# Reading a Nanobody Interface on TnpV, One Substitution at a Time

The target is the TnpV protein from Bacillota, and the binder is a nanobody.

Target sequence: MRLNRYGKLAKRYLEEYKPFKFSRLVMDGSIMDYLLDFENHLKGYANLVEIELKEKYPAPADKDSFIEQVRYLNMIQEMVDEFVMEEVKLV

Starting binder, the first working design: QVQLQESGGGLVQAGGSLRLSCAASGSSISNAIAGWYRQAPGKQREFVAISRGDETNYAGSVKGRFTISRDNAKNTVYLQMNSLEPEDTAVYYCNVLRDAVKYWGQGTQVTVSA

Predicted structure:
Amino acid sequence: MRLNRYGKLAKRYLEEYKPFKFSRLVMDGSIMDYLLDFENHLKGYANLVEIELKEKYPAPADKDSFIEQVRYLNMIQEMVDEFVMEEVKLV
Amino acid sequence: QVQLQESGGGLVQAGGSLRLSCAASGSSISNAIAGWYRQAPGKQREFVAISRGDETNYAGSVKGRFTISRDNAKNTVYLQMNSLEPEDTAVYYCNVLRDAVKYWGQGTQVTVSA
């Protein structure tokens, strides 16, 4: 099984900041199941935050402006990423 | 500003059930992200459940046993906890994300005896 980018973020944080928890999970063979479960949480969380932020910050009125729509989506994604990075700390 | 008050915690035997409530005041939480987290003694706080509208997600350890729900008329979020195990012993915290601001309750103690 492969981790998505949220699972990889969670793994990196766990390795760097929680090395004893990481080692225990590796040694008892549960690390991949643990990270996949946490990845599923982060994916669900990110999706819900994105919806909430789009309600607060509506998309630009000019739906034909590719540049404005891309800038908007990037802004939303950057805000989502800030919430996700805080949530990653719970791994 | 949103203020959160958890209730419904207590002592229960393994296999039992409890329903936690999180009453919100200050603002409606009908479109907010609401969730439950828990922290056992000597452990880190962990995710339990999250919802927005009809969408829900659960930690793997509680899937099938716990159900998050809400009553928008009462501005309240619930956690129905069934088939409780001693490992579920923790302080349970309500969390709401509204208008890009996170709010936390003070927590309610759940103790599951063998």
């Amino acid at each position: 099984m492969r981790l998505n980018r949220y699972g990889k973020l969670a793994k990196r944080y766990l390795e760097e900041y929680k090395p004893f928890k990481f080692s225990r999970l590796v040694m008892d063979g549960s690390i991949m199941d643990y990270l996949l479960d946490f990845e599923n949480h982060l994916k669900g969380y990110a999706n819900l935050v994105e919806i909430e932020l789009k309600e607060k910050y509506p998309a630009p009125a000019d739906k034909d402006s590719f540049i404005e729509q891309v800038r908007y989506l990037n802004m939303i994604q950057e805000m989502v990423d800030e919430f996700v990075m805080e949530e990653v700390k719970l791994v | 500003q949103v203020q959160l008050q958890e209730s419904g915690g207590g002592l229960v035997q393994a296999g039992g059930s409890l329903r936690l409530s999180c009453a919100a005041s200050g603002s409606s939480i009908s479109n907010a992200i609401a969730g439950w987290y828990r922290q056992a003694p000597g452990k880190q706080r962990e995710f339990v459940a999250i919802s927005r509208g009809d969408e829900t997600n659960y930690a793997g350890s509680v899937k099938g046993r716990f159900t998050i729900s809400r009553d928008n008329a009462k501005n309240t979020v619930y956690l129905q906890m069934n088939s409780l195990e001693p490992e579920d012993t923790a302080v349970y915290y309500c969390n709401v994300l509204r208008d890009a601001v996170k709010y936390w309750g003070q927590g309610t103690q759940v103790t599951v005896s063998a």

The structures and effects described here are computed by a structure prediction model, not measured, and real binding may differ.

## CDR3 and CDR2 against the target's helices

What does A100L, in CDR3 of the binder, do to the predicted affinity for the target?

Result: It lowers it, by a large margin in the prediction, so the working design keeps Ala100.

Ala100 makes only slight contact with the target's Glu52, Leu53 and Phe83. Leu100 packs against Leu53, Lys56, Tyr57 and Phe83, which looks like a gain. Elsewhere, though, the backbone hydrogen bond from the binder's Asp99 to the target's Lys56 disappears, and the binder's Lys102 no longer packs against Phe83. A likely reason is size: the bulkier side chain may disturb its neighbors more than its own contacts repay.

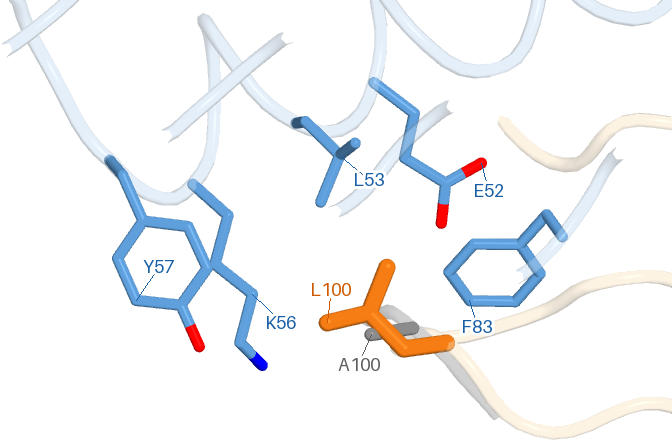
Close-up of A100L, with the old side chain gray, the new one orange, and the target's Glu52, Leu53, Lys56, Tyr57 and Phe83 blue. Dashes in these pictures mark polar contacts in a single prediction; the text counts only contacts that most of the models share.

Is the binder predicted to be a worse one after R52Y, in CDR2, than the working design is?

Result: Yes, it is expected to bind worse, and Arg52 stays.

The binder's Arg52 packs against the target's Leu48 and Ile51 and forms a salt bridge with the target's Glu55. Tyr52 keeps both packing contacts and makes a hydrogen bond to Glu55. What is missing is the positive charge. Tyrosine is neutral, so the probable cost is the loss of charge pairing beside an acidic residue.

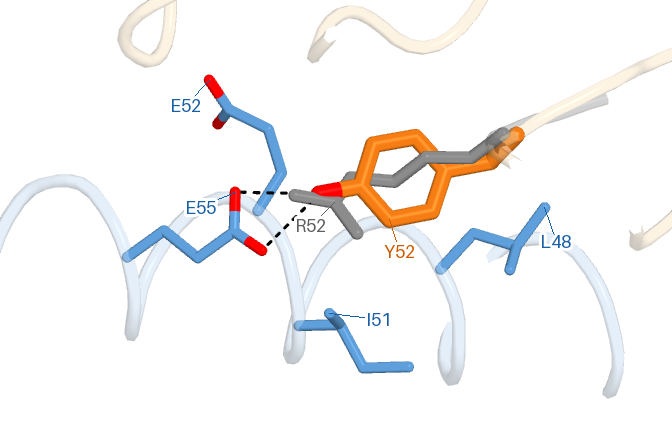
Close-up of R52Y, with the target's Leu48, Ile51, Glu52 and Glu55.

Take L97D, in CDR3: does the predicted binding to the target go down after this substitution?

Result: Yes, it goes down in the prediction, and the working design keeps Leu97.

Leu97 packs against the target's Phe83. Asp97 gives up that contact, packing against Tyr45 and hydrogen bonding to it instead, but its negative charge also sits close to the target's Glu87. Other binder residues shift too: Ile33 gains packing on Tyr45, and Tyr37 gains a hydrogen bond to His41 but no longer packs on Glu87. Gln44 trades its contacts with Lys18 for packing on Lys21. The unfavorable part is probably the charge, which replaces a greasy side chain and lies near another negative one.

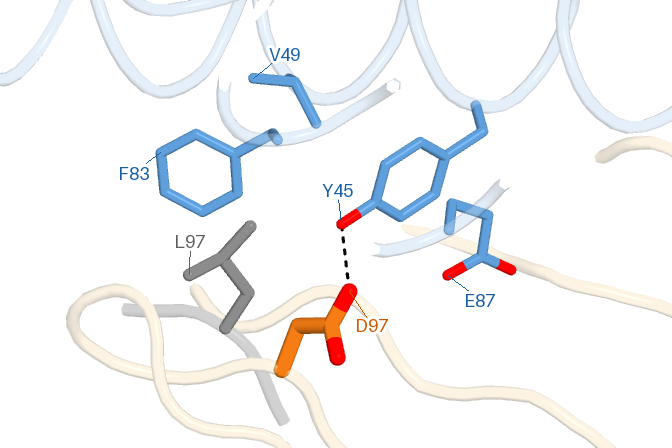
Close-up of L97D, with the target's Tyr45, Val49, Phe83 and Glu87.

## The middle of CDR2

Does I50M, in CDR2, leave the predicted binding unchanged?

Result: No, predicted binding goes up, and Met50 becomes part of the working design.

Ile50 packs against the target's Tyr45 and Leu48. Met50 holds on to both and also packs against His41 and Gly44. Methionine is still hydrophobic, but longer, which lets it touch more of the surface. That wider contact may contribute to the gain, though this comparison alone cannot show that it is the cause.

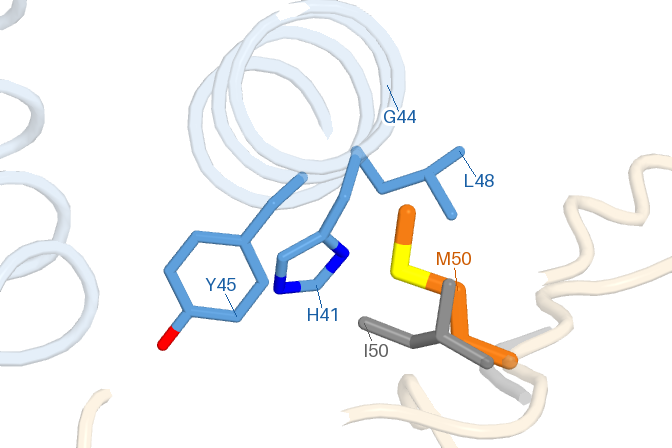
Close-up of I50M, with the target's His41, Gly44, Tyr45 and Leu48.

How does the A59G candidate, altered near the end of CDR2, compare with the working design in its predicted affinity for the target?

Result: It falls short of the working design in the prediction, so Ala59 remains.

The direct contact hardly changes, since both Ala59 and Gly59 only graze the target's Asp37. The visible difference is at a neighbor: the binder's Asn57 loses its hydrogen bond to the backbone of the target's Asn40. Glycine has no side chain and makes a chain more flexible, so one plausible reading is that this stretch of CDR2 holds Asn57 less firmly.

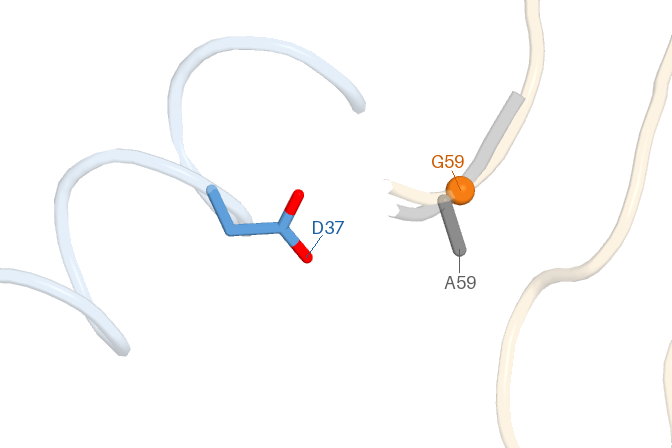
Close-up of A59G, with the target's Asp37.

## CDR3 beside Glu52 and Lys56, CDR2 beside Leu48

What does D99N, in CDR3, do to the binder's predicted affinity for the target?

Result: Nothing meaningful; the predicted affinity holds steady, and the working design keeps Asp99.

The backbone of Asp99 hydrogen bonds to the target's Glu52 and Lys56, and its side chain packs against Lys56. Its negative charge also lies close to that of Glu52. Asn99 keeps the backbone bonds and the packing while removing the clash of like charges. That relief might be expected to help, but the prediction shows no clear benefit. Asparagine also gives up a negative charge near the positive Lys56, so the two effects may roughly cancel.

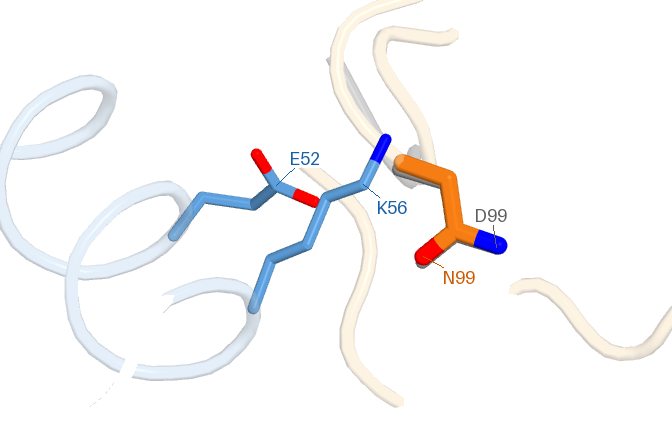
Close-up of D99N, with the target's Glu52 and Lys56.

Two substitutions arrive together in the next candidate, E55I in CDR2 and D99Q in CDR3. Is it predicted to be a worse binder than the working design?

Result: No, it is expected to bind better, and both substitutions are carried forward.

The binder's Glu55 packs against the target's Leu48, and so does Ile55. At position 99, glutamine keeps the backbone hydrogen bonds to Glu52 and Lys56 and the packing on Lys56, without the negative charge near Glu52. Isoleucine is a natural partner for a leucine, because both are hydrophobic, and this may favor the pair. Still, the two substitutions are tested together, so the gain cannot be assigned to either one.

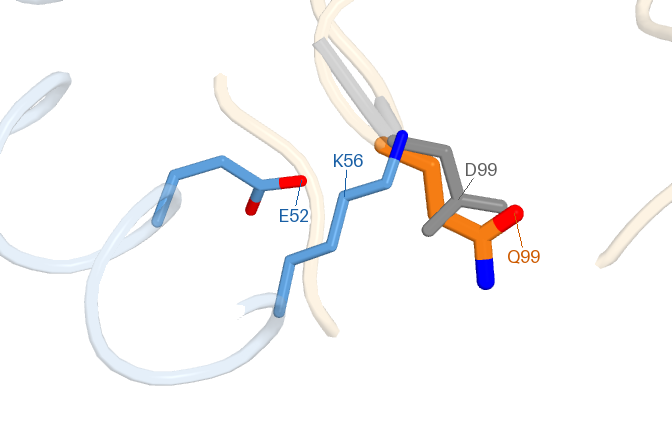
Close-up of D99Q, with the target's Glu52 and Lys56.

## CDR2 from Tyr45 to Asn40

Consider M50I together with A59Y, both in CDR2. Does the predicted binding to the target go down?

Result: Yes, it goes down steeply in the prediction, and neither substitution is kept.

Ile50 retains packing on the target's Tyr45 and Leu48 but loses the contacts with His41 and Gly44 that Met50 makes. Tyr59 is far larger than Ala59, yet it only grazes Tyr34 and Asp37 on the target. The added bulk therefore brings little visible contact, and it may be poorly accommodated. How much of the drop belongs to each position remains open.

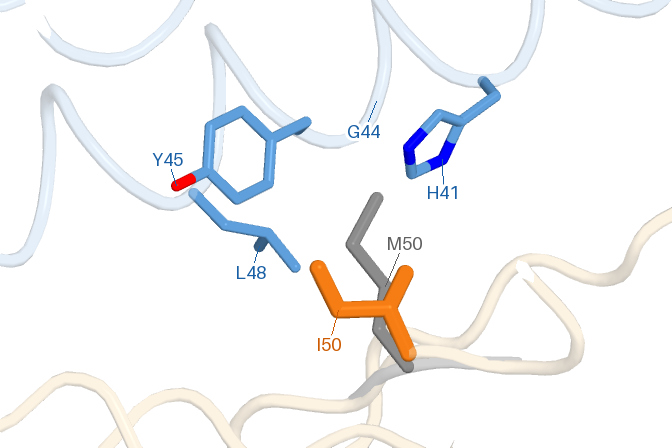
Close-up of M50I, with the target's His41, Gly44, Tyr45 and Leu48.

Does N57T, also in CDR2, leave the predicted binding unchanged?

Result: No, predicted binding goes down by a large margin, and Asn57 stays in the working design.

The side chain of Asn57 makes two kinds of hydrogen bond to the target's Asn40, one to its backbone and one to its side chain. Thr57 has no lasting contact with the target at all. Threonine is polar too, but it is smaller and lacks the amide group of asparagine. Losing both hydrogen bonds is the likely reason for the drop.

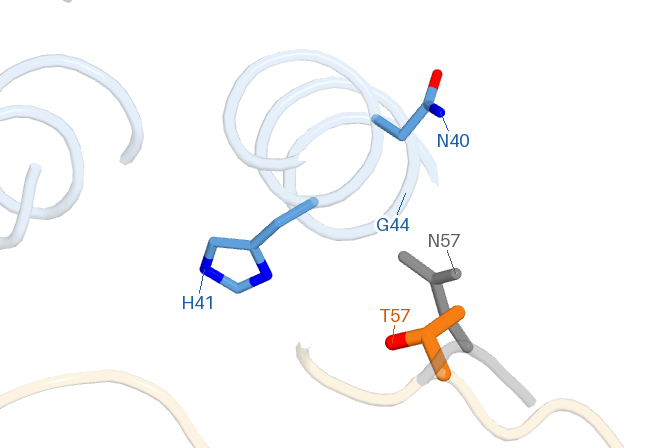
Close-up of N57T, with the target's Asn40, His41 and Gly44.

## Around Phe83 and Tyr45

How does the L97I candidate, changed in CDR3, compare with the working design in predicted affinity for the target?

Result: It outperforms the working design in the prediction, and Ile97 is carried forward.

Leu97 packs against the target's Phe83. Ile97 keeps that contact and adds packing against Tyr45. The two side chains are equally hydrophobic in broad terms and contain the same number of atoms, so the difference is one of shape. Touching two aromatic residues instead of one probably helps, and the side chain stays free of charge.

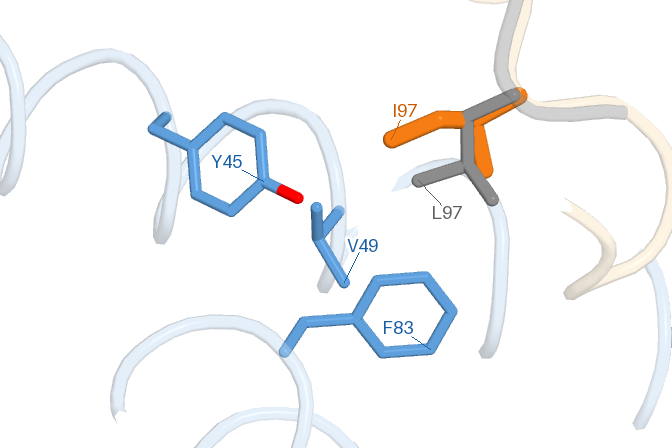
Close-up of L97I, with the target's Tyr45, Val49 and Phe83.

What does M50L, in CDR2, do to the binder's predicted affinity for the target?

Result: Nothing meaningful; the predicted affinity stays level, and the working design keeps Met50.

Leu50 packs against the target's Tyr45 and Leu48 but not against His41 and Gly44, which Met50 also reaches. Losing those two contacts has no clear predicted cost, so they are probably not decisive by themselves. What leucine and methionine share is a sizeable hydrophobic side chain facing Tyr45 and Leu48.

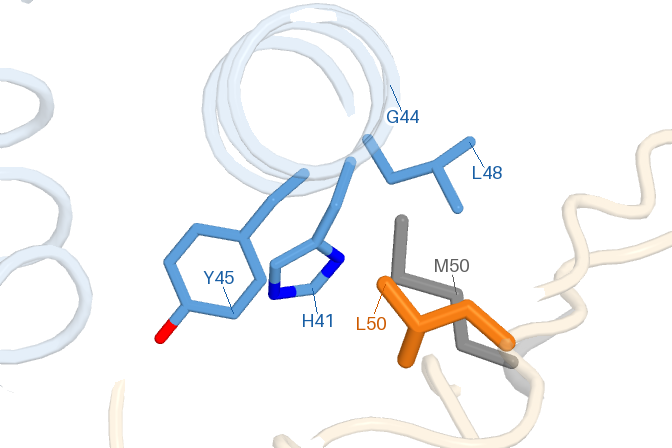
Close-up of M50L, with the target's His41, Gly44, Tyr45 and Leu48.

Is the binder predicted to be a worse one after K102F, in CDR3, than the working design is?

Result: Yes, it is expected to bind much worse, so Lys102 remains.

Lys102 packs against the target's Phe83. Phe102 does the same and adds packing against Tyr45, so the listed contacts do not explain the drop. One possibility is the lost positive charge, since the target carries several glutamates in this region, but no salt bridge from Lys102 is seen in the model.

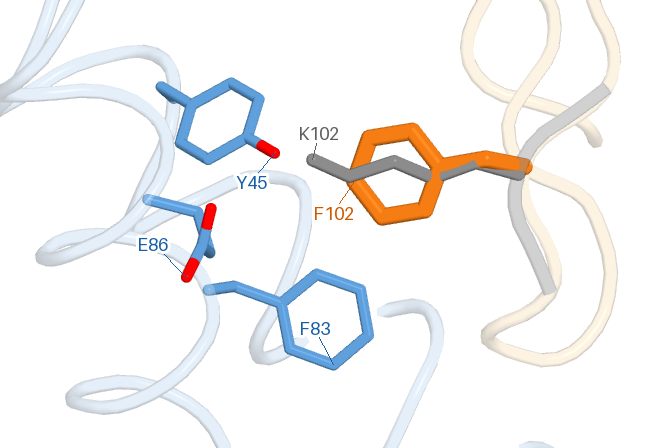
Close-up of K102F, with the target's Tyr45, Phe83 and Glu86.

## CDR2 and CDR1 over Leu48

After I55V, in CDR2, does the predicted binding to the target go down?

Result: No, it stays level in the prediction, and the working design keeps Ile55.

Both Ile55 and Val55 pack against the target's Leu48. Valine is slightly smaller but equally free of charge and polar groups. The contact seems to tolerate this small loss of size.

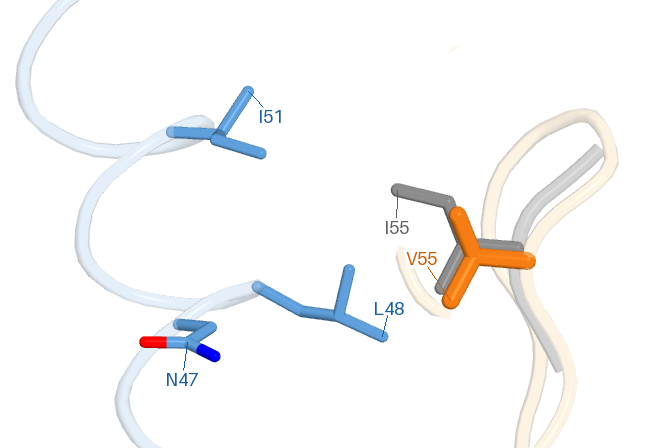
Close-up of I55V, with the target's Asn47, Leu48 and Ile51.

Does R52S, in CDR2, leave the predicted binding unchanged?

Result: No, predicted binding goes down, and Arg52 stays.

In the current working design, the binder's Arg52 packs against the target's Leu48 and forms salt bridges with both Glu52 and Glu55 of the target. Ser52 still packs against Leu48, but both salt bridges are gone. Serine is short and neutral, so the loss of charge pairing is again the likely cost.

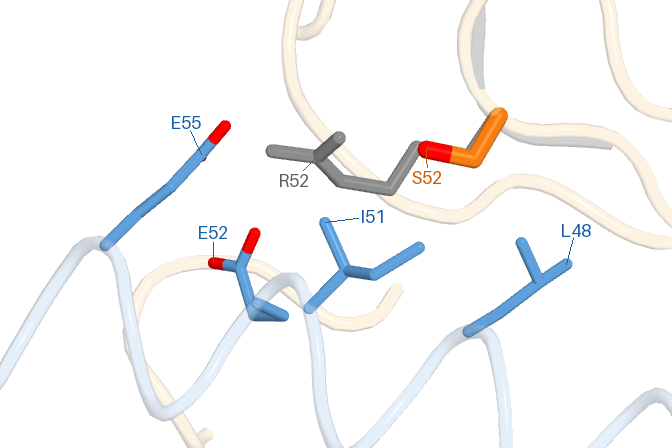
Close-up of R52S, with the target's Leu48, Ile51, Glu52 and Glu55.

The next candidate combines I33A in CDR1 with I55G in CDR2. How does it compare with the working design in predicted affinity for the target?

Result: It falls far short of the working design in the prediction, and neither substitution is kept.

Ile33 packs against the target's Leu48 and Val49, while Ala33 reaches only Leu48. Gly55 loses the contact with Leu48 altogether. Elsewhere, Met50 lets go of His41, and Ile97 swaps packing on Phe83 for packing on Glu52. Ala100 gains packing on Leu53, and Lys102 gains a hydrogen bond to Tyr45, but these do not rescue the prediction. Removing hydrophobic bulk at two places is the probable cause, with the shares of each unknown.

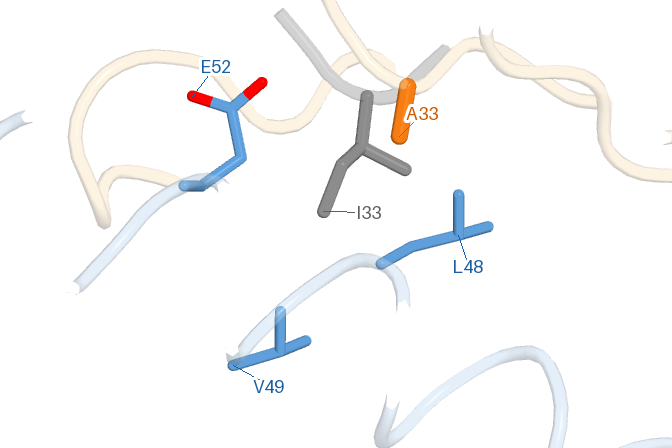
Close-up of I33A, with the target's Leu48, Val49 and Glu52.

## The basic side chains of CDR3 and CDR2

What does K102L, in CDR3, do to the binder's predicted affinity for the target?

Result: It lowers it by a large margin in the prediction, and the working design keeps Lys102.

Lys102 packs against the target's Phe83, whereas Leu102 makes no stable contact with the target. The lost packing may matter here, but Phe102 keeps that packing and is also predicted to be much worse. What both replacements lack is lysine's positive charge, which makes charge the more consistent, though unproven, explanation.

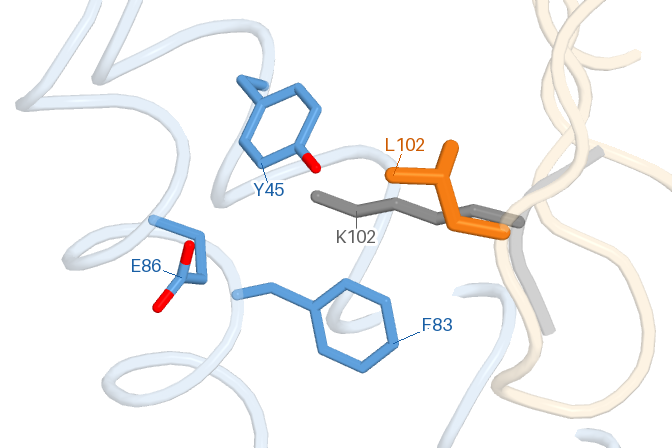
Close-up of K102L, with the target's Tyr45, Phe83 and Glu86.

Is the binder predicted to be a worse one after R52Y, in CDR2, when the substitution is made in the current working design?

Result: Yes, it is expected to bind much worse, and Arg52 is retained.

Tyr52 packs against the target's Leu48 and Ile51 and hydrogen bonds to Glu55. Elsewhere, the backbone of Ala100 gains a hydrogen bond to Glu52, and Lys102 gains one to Tyr45. Even so, the predicted drop is larger than for the same substitution in the starting design. Arg52 now has salt bridges with two glutamates instead of one, so there is probably more charge pairing to lose.

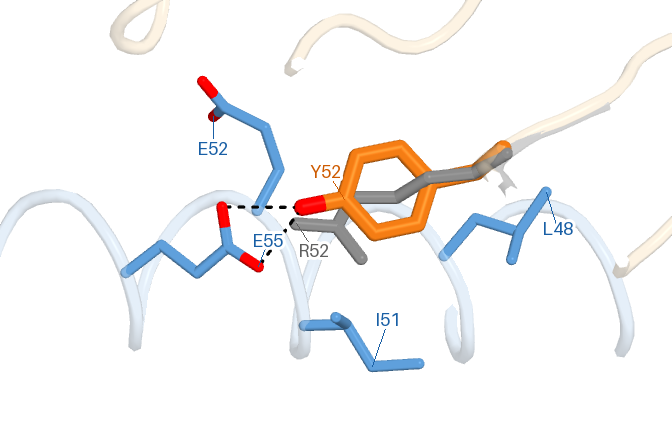
Close-up of R52Y, with the target's Leu48, Ile51, Glu52 and Glu55.

## The whole interface

The overall best design is the one reached with L97I. It differs from the start by I50M, E55I, L97I and D99Q, and its predicted binding is far better than that of the starting design.

Final binder: QVQLQESGGGLVQAGGSLRLSCAASGSSISNAIAGWYRQAPGKQREFVAMSRGDITNYAGSVKGRFTISRDNAKNTVYLQMNSLEPEDTAVYYCNVIRQAVKYWGQGTQVTVSA

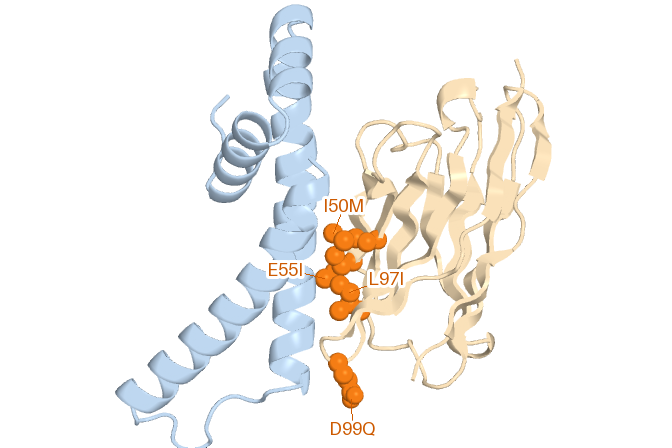
The whole final complex, with the target pale blue, the binder pale orange, and the side chains that differ from the start as orange spheres.

## What this target wants from a binder

The predictions favor a hydrophobic center flanked by well-placed charge and hydrogen bonding. The target's Leu48 and Tyr45 call for greasy side chains from CDR2. At position 50, methionine and leucine are predicted to serve about equally well, and methionine better than isoleucine. At position 55, isoleucine and valine look interchangeable, while glycine appears in a much weaker candidate that also loses Ile33, so the blame is shared.

In CDR3, position 97 favors an uncharged hydrophobic side chain near Phe83 and Tyr45: isoleucine over leucine, and not aspartate. Position 100 favors small alanine over leucine. Position 99 tolerates asparagine in place of aspartate, and glutamine is part of an improved pair, though its own share is unknown.

Position 52 needs arginine, whose positive charge answers the target's Glu52 and Glu55; neither tyrosine nor serine replaces it in the predictions. Position 102 favors lysine over phenylalanine and leucine, for reasons the contacts only partly show. Position 57 needs asparagine for its hydrogen bonds to the target's Asn40, and nearby position 59 favors alanine over glycine, with tyrosine doubtful because it is tested only alongside another substitution.

What to avoid, then, is negative charge near the target's Glu87, neutral replacements for Arg52 and Lys102, and extra bulk at position 100. A new contact is not a gain in itself: several candidates add contacts and are still predicted to bind worse. The framework contacts, such as Tyr37 with Glu87 and Leu90 or Phe47 with His41, persist in the final model, but no substitution tests them directly.